# Designing a minibinder for the bgl operon antiterminator

Our target is the beta-glucoside bgl operon antiterminator from Enterobacterales, or possibly one domain of it.

Target sequence: MAQTMQSVKMLKDIFNLVQYHFKQQIDTDSINYSRFLVHMQFFLQRLQEGELDGARDSFLLVQVIKAYPDAYRCALLIRDYVKAQLDITLGGNELLWLTVHLVRIAGLDA

Starting binder: MSELEKLEKESEKVTQDEIRRIARKLIEFIDTSPKSPATKKKIKKIVKSIVDKIKKADDEESKKLLVEIILHLAGNGYDVYEIFRAMSSVR

This is the structural model for those sequences.
Amino acid sequence: MAQTMQSVKMLKDIFNLVQYHFKQQIDTDSINYSRFLVHMQFFLQRLQEGELDGARDSFLLVQVIKAYPDAYRCALLIRDYVKAQLDITLGGNELLWLTVHLVRIAGLDA
Amino acid sequence: MSELEKLEKESEKVTQDEIRRIARKLIEFIDTSPKSPATKKKIKKIVKSIVDKIKKADDEESKKLLVEIILHLAGNGYDVYEIFRAMSSVR
């Protein structure tokens, strides 16, 4: 119950952070928005259950940082938010995951 | 040495041959996924086109092309965690 309400609050906060960072009004009726919310919901659930993915594909993170540095900076803001809210430190795999989804929601891969 | 510098050094060791192997695993991942046949056909055509480019690319370009594959998969509704697991599953 409390975790569900906290998760809803965190999803809203993350979405607002993303919109502010990219200076975009993201269409909340779009399929991309709906997919982003579902993905973020599962992401937060895995973190709270302690199911952090330890896979380390370092070259992908480097390439994504080089190609989409603004999306990576937003992923770092989300990292800081998650640390503040859940006391969980995101690693490279989580930052890579976040950056890929941020590229998608911000439309940087067009 | 910072964590990013360590990652950059490890990234430099990754070759086009390794990227090609990863891309083939992603094609198999598409084939075995529960998406519709139309979605699989669409995304497989795109991915195979990118793999053809990888065969002619150097190591750095191959890494960029693999990121493009990942973004196309994510854009067609594939779960990013499952994509990463498919890339790592052959060990």

All structures here are computed rather than measured, so take every effect on binding as a prediction.

## Around the target's Phe59 and Tyr68

Trial 1 makes two substitutions, V14Y and L71R. The binder's Val14 rests on target Phe59, and its Leu71 on target Tyr68 and Val103. If both are introduced, binding is predicted to weaken sharply. No reliable complex emerges. Burying a charge at position 71 may be costly, though the tyrosine could also be responsible. The starting design remains the parent, our best so far.

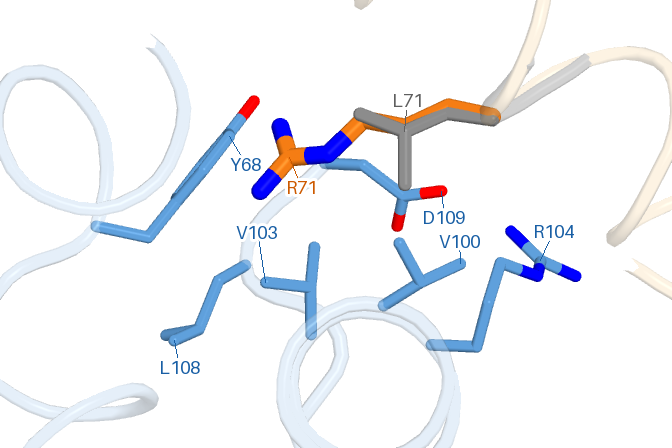
L71R, overlaid on the parent's pose near target Tyr68, Val103 and Arg104, with the old side chain gray, the new one orange and target residues blue. Here and below, any dashes link polar atoms that lie close in one sampled model; the text counts only contacts that most of the models share.

Trial 2 combines V14M, V80Y and Y81D. Besides Val14 on target Phe59, this involves the binder's Val80, against target Trp97 and His101, and its Tyr81, against target Phe43, Arg46, Asp53 and Trp97. Bottom line: much poorer predicted binding. The binder finds no convincing placement. Perhaps tyrosine crowds position 80, or the new aspartate repels target Asp53.

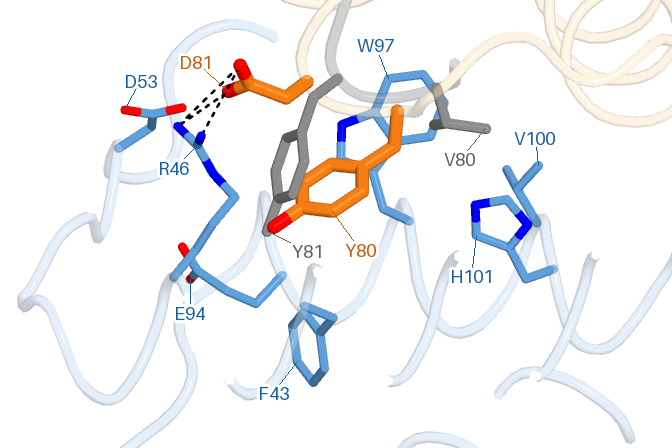
Y81D and V80Y, with target Phe43, Arg46, Asp53, Trp97 and His101.

Trial 3 brings in L66Y and A74F, where the binder's Leu66 touches target Phe59 and Leu60, and its Ala74 touches target Arg104. The predicted effect is strongly unfavorable. With no trustworthy pose, we can only suspect that one or both rings are too bulky.

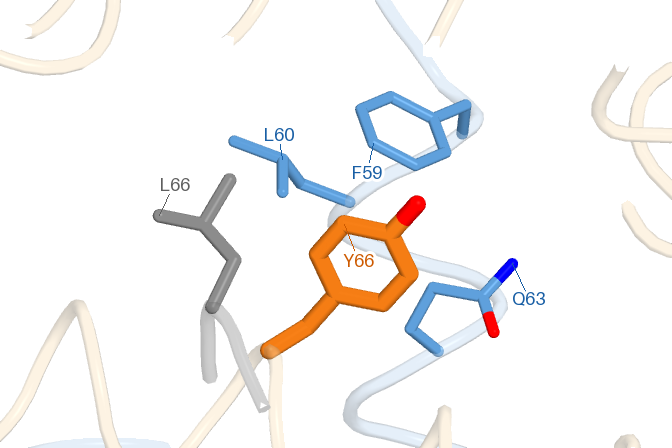
L66Y, with target Phe59, Leu60 and Gln63.

Trial 4 pairs S11T with G77W. The binder's Ser11 lies against target Phe59 and Val62, while its Gly77 grazes target Arg35. With these in place, binding is expected to weaken. Thr11 meets target Ser58 instead, and Trp77 finds no steady partner. Binder Val67 gains a contact, but Glu8, Glu60 and Ala74 lose theirs, suggesting that the binder has shifted.

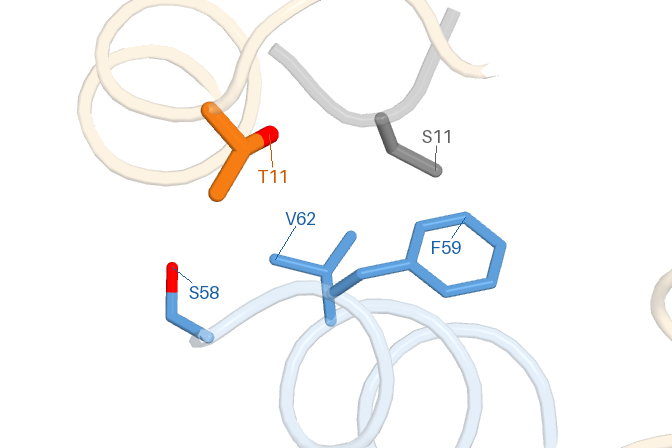
S11T near target Ser58, Phe59 and Val62, with the parent overlaid on the new pose.

Trial 5 shrinks two side chains with I19S and L71A. The binder's Ile19 touches target Phe59, and Leu71 sits on target Tyr68 and Val103. The bottom line is far poorer modeled binding. No dependable complex forms, plausibly because hydrophobic surface has been stripped from two separate patches.

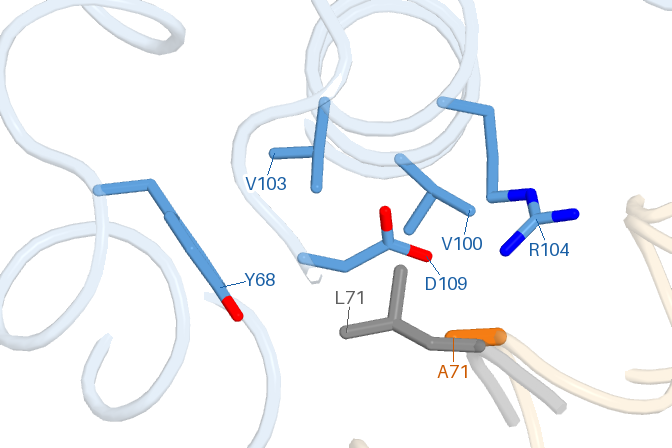
L71A, with target Tyr68, Val100, Val103 and Arg104.

## Helix 4 and the loop beyond it

Trial 6 is G77E alone, at the binder glycine that brushes target Arg35. Its predicted effect on binding is essentially null. Glu77 lies against that arginine but forms no salt bridge, which may be why opposite charges gain us so little. We keep the parent.

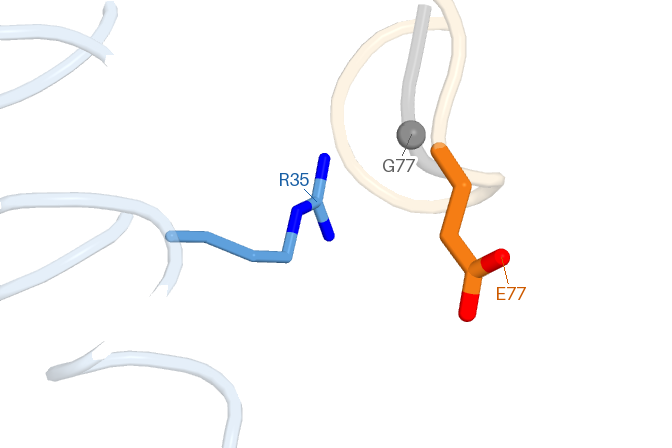
G77E, with target Arg35.

Trial 7 is K63Y, at a binder lysine that leans on target Phe59 and Gln63. If we introduce it, binding is predicted to become much weaker. Tyr63 keeps only Gln63. Binder Ser11 and Ile19 also lose Phe59, and binder Glu60 loses its hydrogen bond to Gln63. New contacts from binder Leu4 and Glu8 do not compensate. The rigid ring probably disturbs packing that a flexible lysine allows.

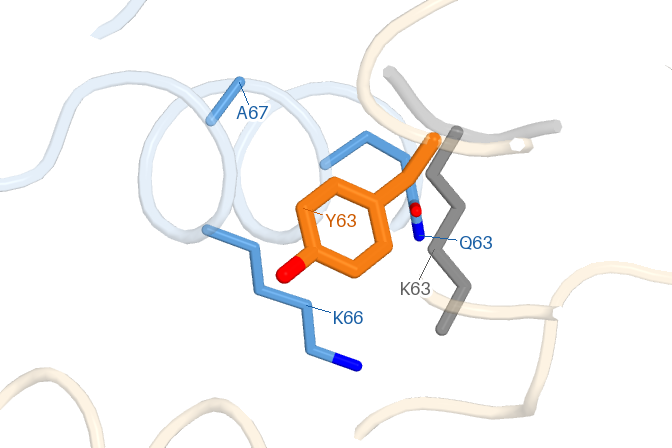
K63Y near target Gln63, Lys66 and Ala67, with the parent overlaid on the new pose.

Trial 8 makes V14Q, E60D and F84V. The binder's Val14 touches target Phe59, Glu60 hydrogen-bonds to target Gln63, and Phe84 lies on target Leu96 and Trp97. The upshot is poorer predicted binding. Gln14 and Asp60 have no steady partners, and Val84 keeps only Leu96. Other contacts reshuffle, but lost reach and hydrophobic coverage are the likely costs.

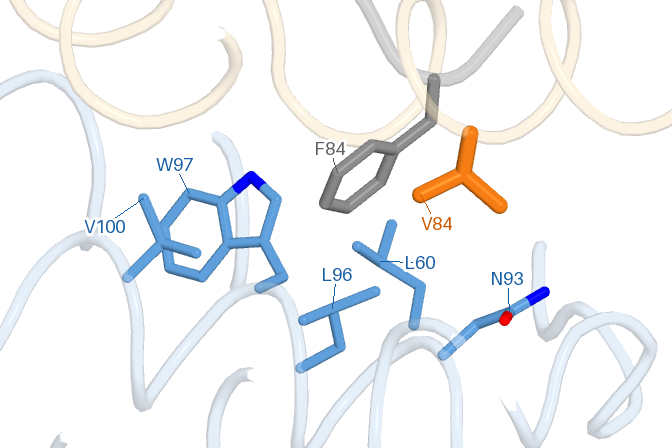
F84V, with target Leu60, Leu96, Trp97 and Val100.

Trial 9 combines L71E, D79V and R85Q. The binder's Leu71 covers target Tyr68 and Val103, Asp79 skims target His39, and Arg85 forms a salt bridge with target Asp53. The computed effect is heavily unfavorable. No credible pose remains. A charge in a hydrophobic site and a removed salt bridge are both suspects.

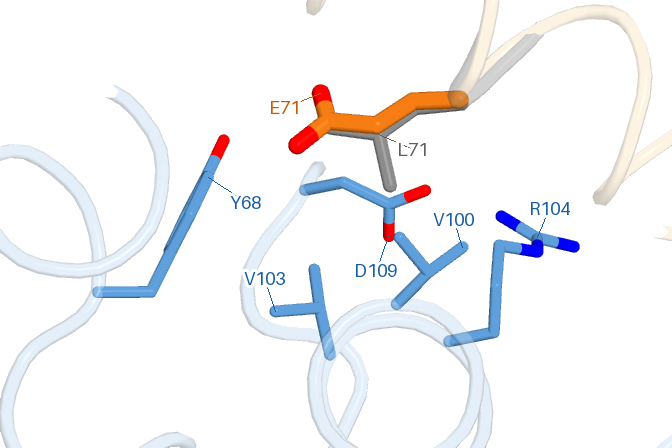
L71E, overlaid on the parent's pose near target Tyr68, Val103 and Asp109.

Trial 10 pairs K64L with I70M. The binder's Lys64 hardly reaches target Gln63, and its Ile70 sits on target Leu60 and Val100. If both go in, we expect weaker binding. Leu64 now rests on Gln63, but Met70 keeps only Val100, while binder Ser11 loses target Val62 and binder Ile19 loses target Phe59. Isoleucine's branched shape may fit better here.

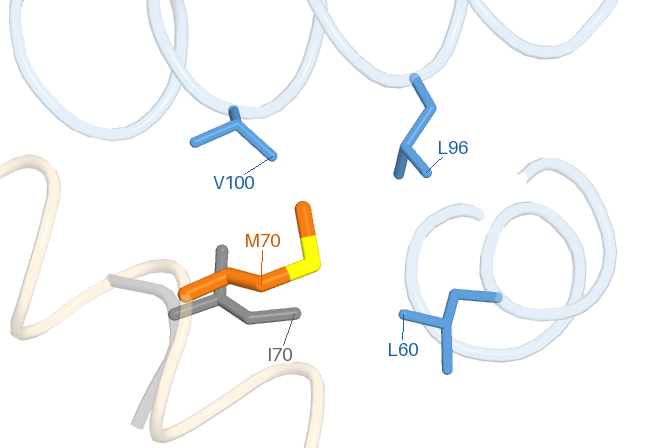
I70M, with target Leu60, Leu96 and Val100.

Trial 11 is A74R, at the binder alanine beside target Arg104. Bottom line: far poorer predicted binding. The complex has no reliable arrangement. Like charges could repel, but phenylalanine here also accompanied a large drop, so limited room would explain both.

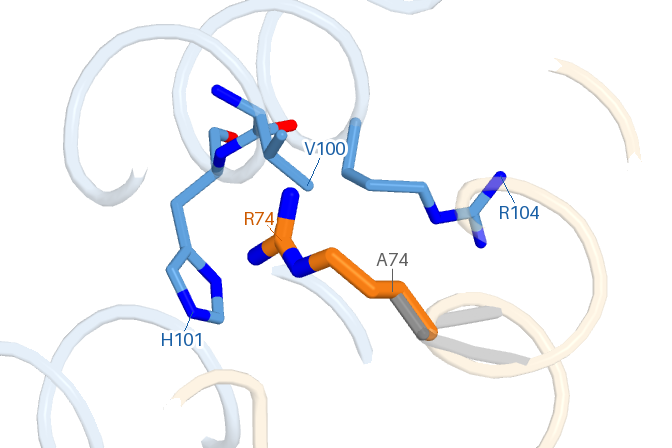
A74R, overlaid on the parent's pose near target Val100, His101 and Arg104.

## Helix 5 and its neighbors

Trial 12 is V80L, where the binder's valine touches target Trp97 and His101. The predicted effect is favorable. Leu80 keeps both partners and adds target Val100, although binder Ala74 loses target Arg104. One extra carbon seems to fill the hydrophobic space more fully. This design becomes the parent.

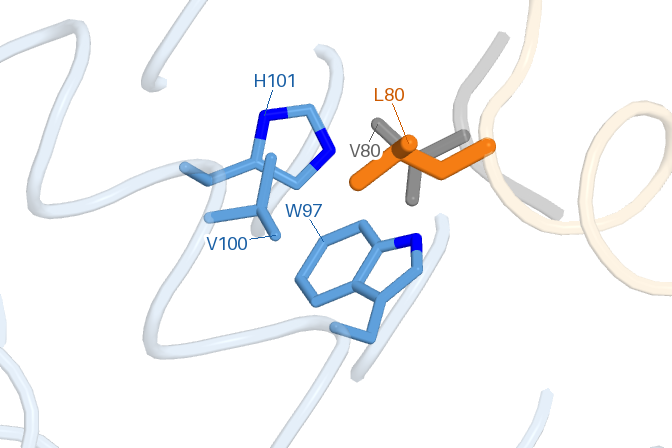
V80L, with target Trp97, Val100 and His101.

Trial 13 adds L7M and G77E. The binder's Leu7 touches target Ser58, and Gly77 has no steady partner in this parent. If we introduce the pair, binding is predicted to improve. Met7 keeps Ser58 and reaches target Leu61. Glu77 now forms a salt bridge with target Arg35 and a hydrogen bond to target His39. G77E alone was neutral in the earlier parent, so the gain could come from methionine, a better-placed glutamate, or both. We carry both forward.

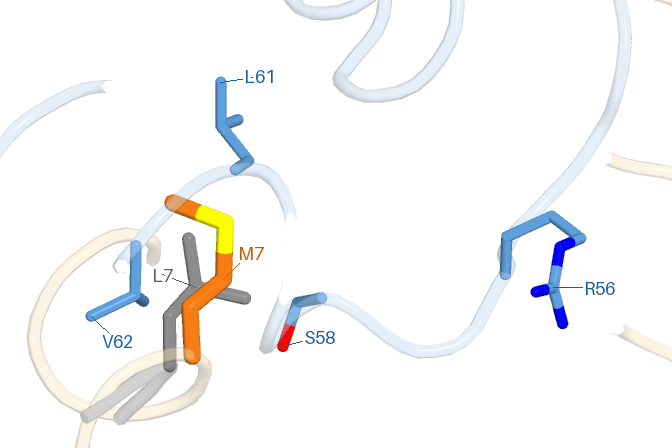
L7M, with target Arg56, Ser58, Leu61 and Val62.

Trial 14 combines K63Y, L65T and Y81R. The binder's Lys63 touches target Phe59 and Gln63, Leu65 has no steady target contact, and Tyr81 now meets target Arg46 and Asp53. The bottom line is much poorer modeled binding. No convincing pose appears. K63Y is the leading suspect, given trial 7, so we learn little about its companions.

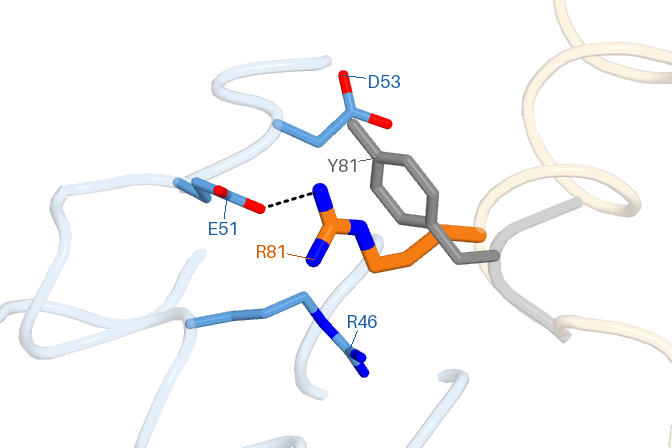
Y81R, with target Arg46, Glu51 and Asp53.

Trial 15 makes L71I, E77W and S88D. The binder's Leu71 sits on target Tyr68 and Val103, Glu77 engages target Arg35 and His39, and Ser88 grazes target Arg56. The expected effect is unfavorable. Ile71 keeps Tyr68 but trades Val103 for target Arg104 and Asp109. Trp77 lies on target Arg35, Val38 and His39 without the polar bonds, Asp88 has no steady partner, and binder Ile19 loses target Phe59. Those losses probably outweigh the added packing.

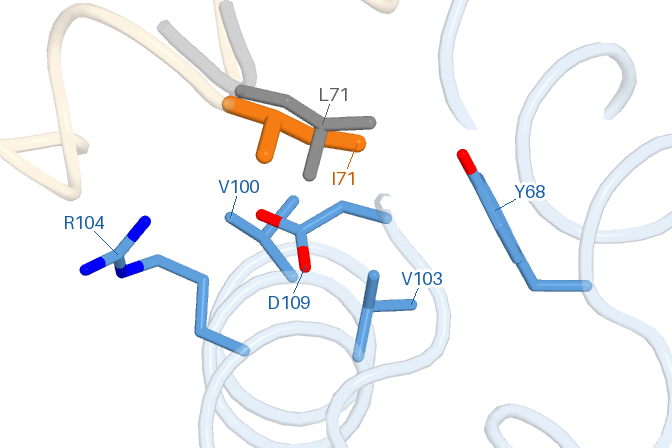
L71I, with target Tyr68, Val103, Arg104 and Asp109.

## Helix 1 and the rest of the binding face

Trial 16 brings L4Y, Y81R and S89A. The binder's Leu4 only brushes target Ile65, Tyr81 touches target Arg46 and Asp53, and Ser89 has no steady target contact. With all three, binding is predicted to improve. Tyr4 covers target Val62 and Ile65, binder Glu8 gains a salt bridge to target Lys66, and binder Met87 and Arg91 reach target Phe59. Ala89 still has no partner, and Arg81 sits against the like-charged Arg46, which hardly explains a gain. Broader packing is the likelier reason, but no substitution is isolated. All three enter the parent.

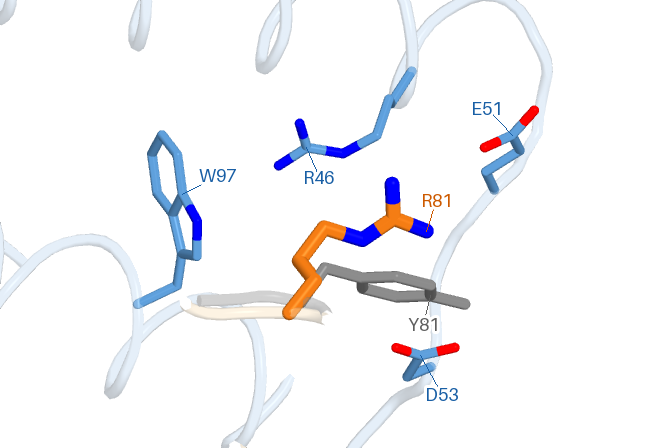
Y81R, with target Arg46, Glu51, Asp53 and Trp97.

Trial 17 makes Y4A, E10R and L71I. The binder's Tyr4 covers target Val62 and Ile65, Glu10 skims target Ser58, and Leu71 touches target Tyr68, Val103 and Asp109. Bottom line: poorer predicted binding. Ala4 and Arg10 make no steady contact, binder Met7 loses Ser58, and binder Arg91 loses target Phe59. Ile71 keeps its partners and adds target Val100, so the loosened helix 1 seems the likelier cause.

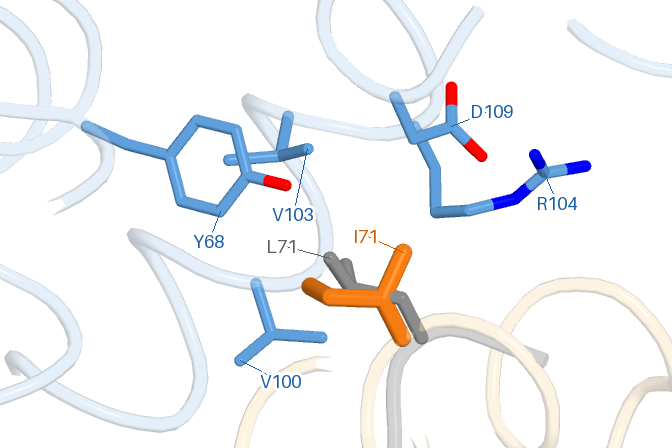
L71I, with target Tyr68, Val100, Val103 and Asp109.

Trial 18 applies K63Y alone to the current parent, whose Lys63 still leans on target Phe59 and Gln63. The predicted effect is strongly unfavorable. Tyr63 keeps both partners, yet binder Ser11 loses target Phe59 and Val62, and binder Ile19 loses Phe59. As in trial 7, the ring appears to displace its neighbors.

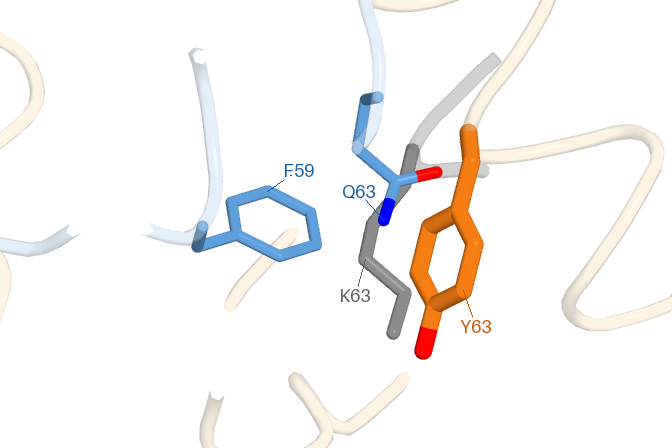
K63Y, with target Phe59 and Gln63.

## What this target wants

The best design comes from trial 16 and carries L4Y, L7M, G77E, V80L, Y81R and S89A. It is predicted to bind far better than the starting design, with a confidently modeled interface.

Its sequence: MSEYEKMEKESEKVTQDEIRRIARKLIEFIDTSPKSPATKKKIKKIVKSIVDKIKKADDEESKKLLVEIILHLAGNEYDLREIFRAMSAVR

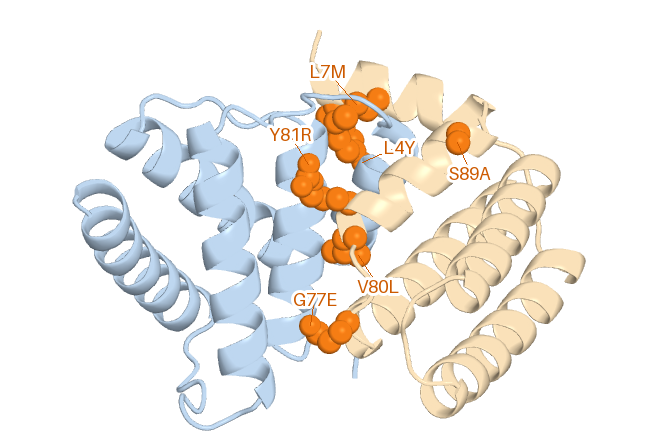
The whole final complex, with the target pale blue, the binder pale orange and side chains that differ from the start as orange spheres.

The predictions favor a snug, mostly hydrophobic cradle around target Phe59 and Leu60. Binder Ser11, Val14, Ile19, Ile22, Lys63, Leu66, Ile70 and Met87 build it, with the flexible lysine clearly preferred to tyrosine.

They also favor medium-sized aliphatic side chains along the neighboring surface: binder Val67 on target Val64, Leu71 on target Tyr68 and Val103, and Leu80 on target Trp97, Val100 and His101. The binder's aromatic Phe84 covers target Leu96 and Trp97, while position 74 seems to need something as small as alanine.

At the edges, the best model uses long or broad side chains, binder Met7 and Tyr4, to reach target Leu61, Val62 and Ile65. Its charges mostly meet their opposites: binder Glu77 with target Arg35, binder Glu8 and Glu60 with target Lys66, and binder Arg91 with target Asp57. Binder Arg81 and Ala89 have no demonstrated benefit of their own.

The predictions argue most directly against tyrosine at binder position 63 and arginine at 74. More tentatively, since these came with other substitutions, they advise against a charged or tiny residue at 71, tryptophan at 77, a smaller side chain at 4 or 84, and disturbing the cradle around target Phe59.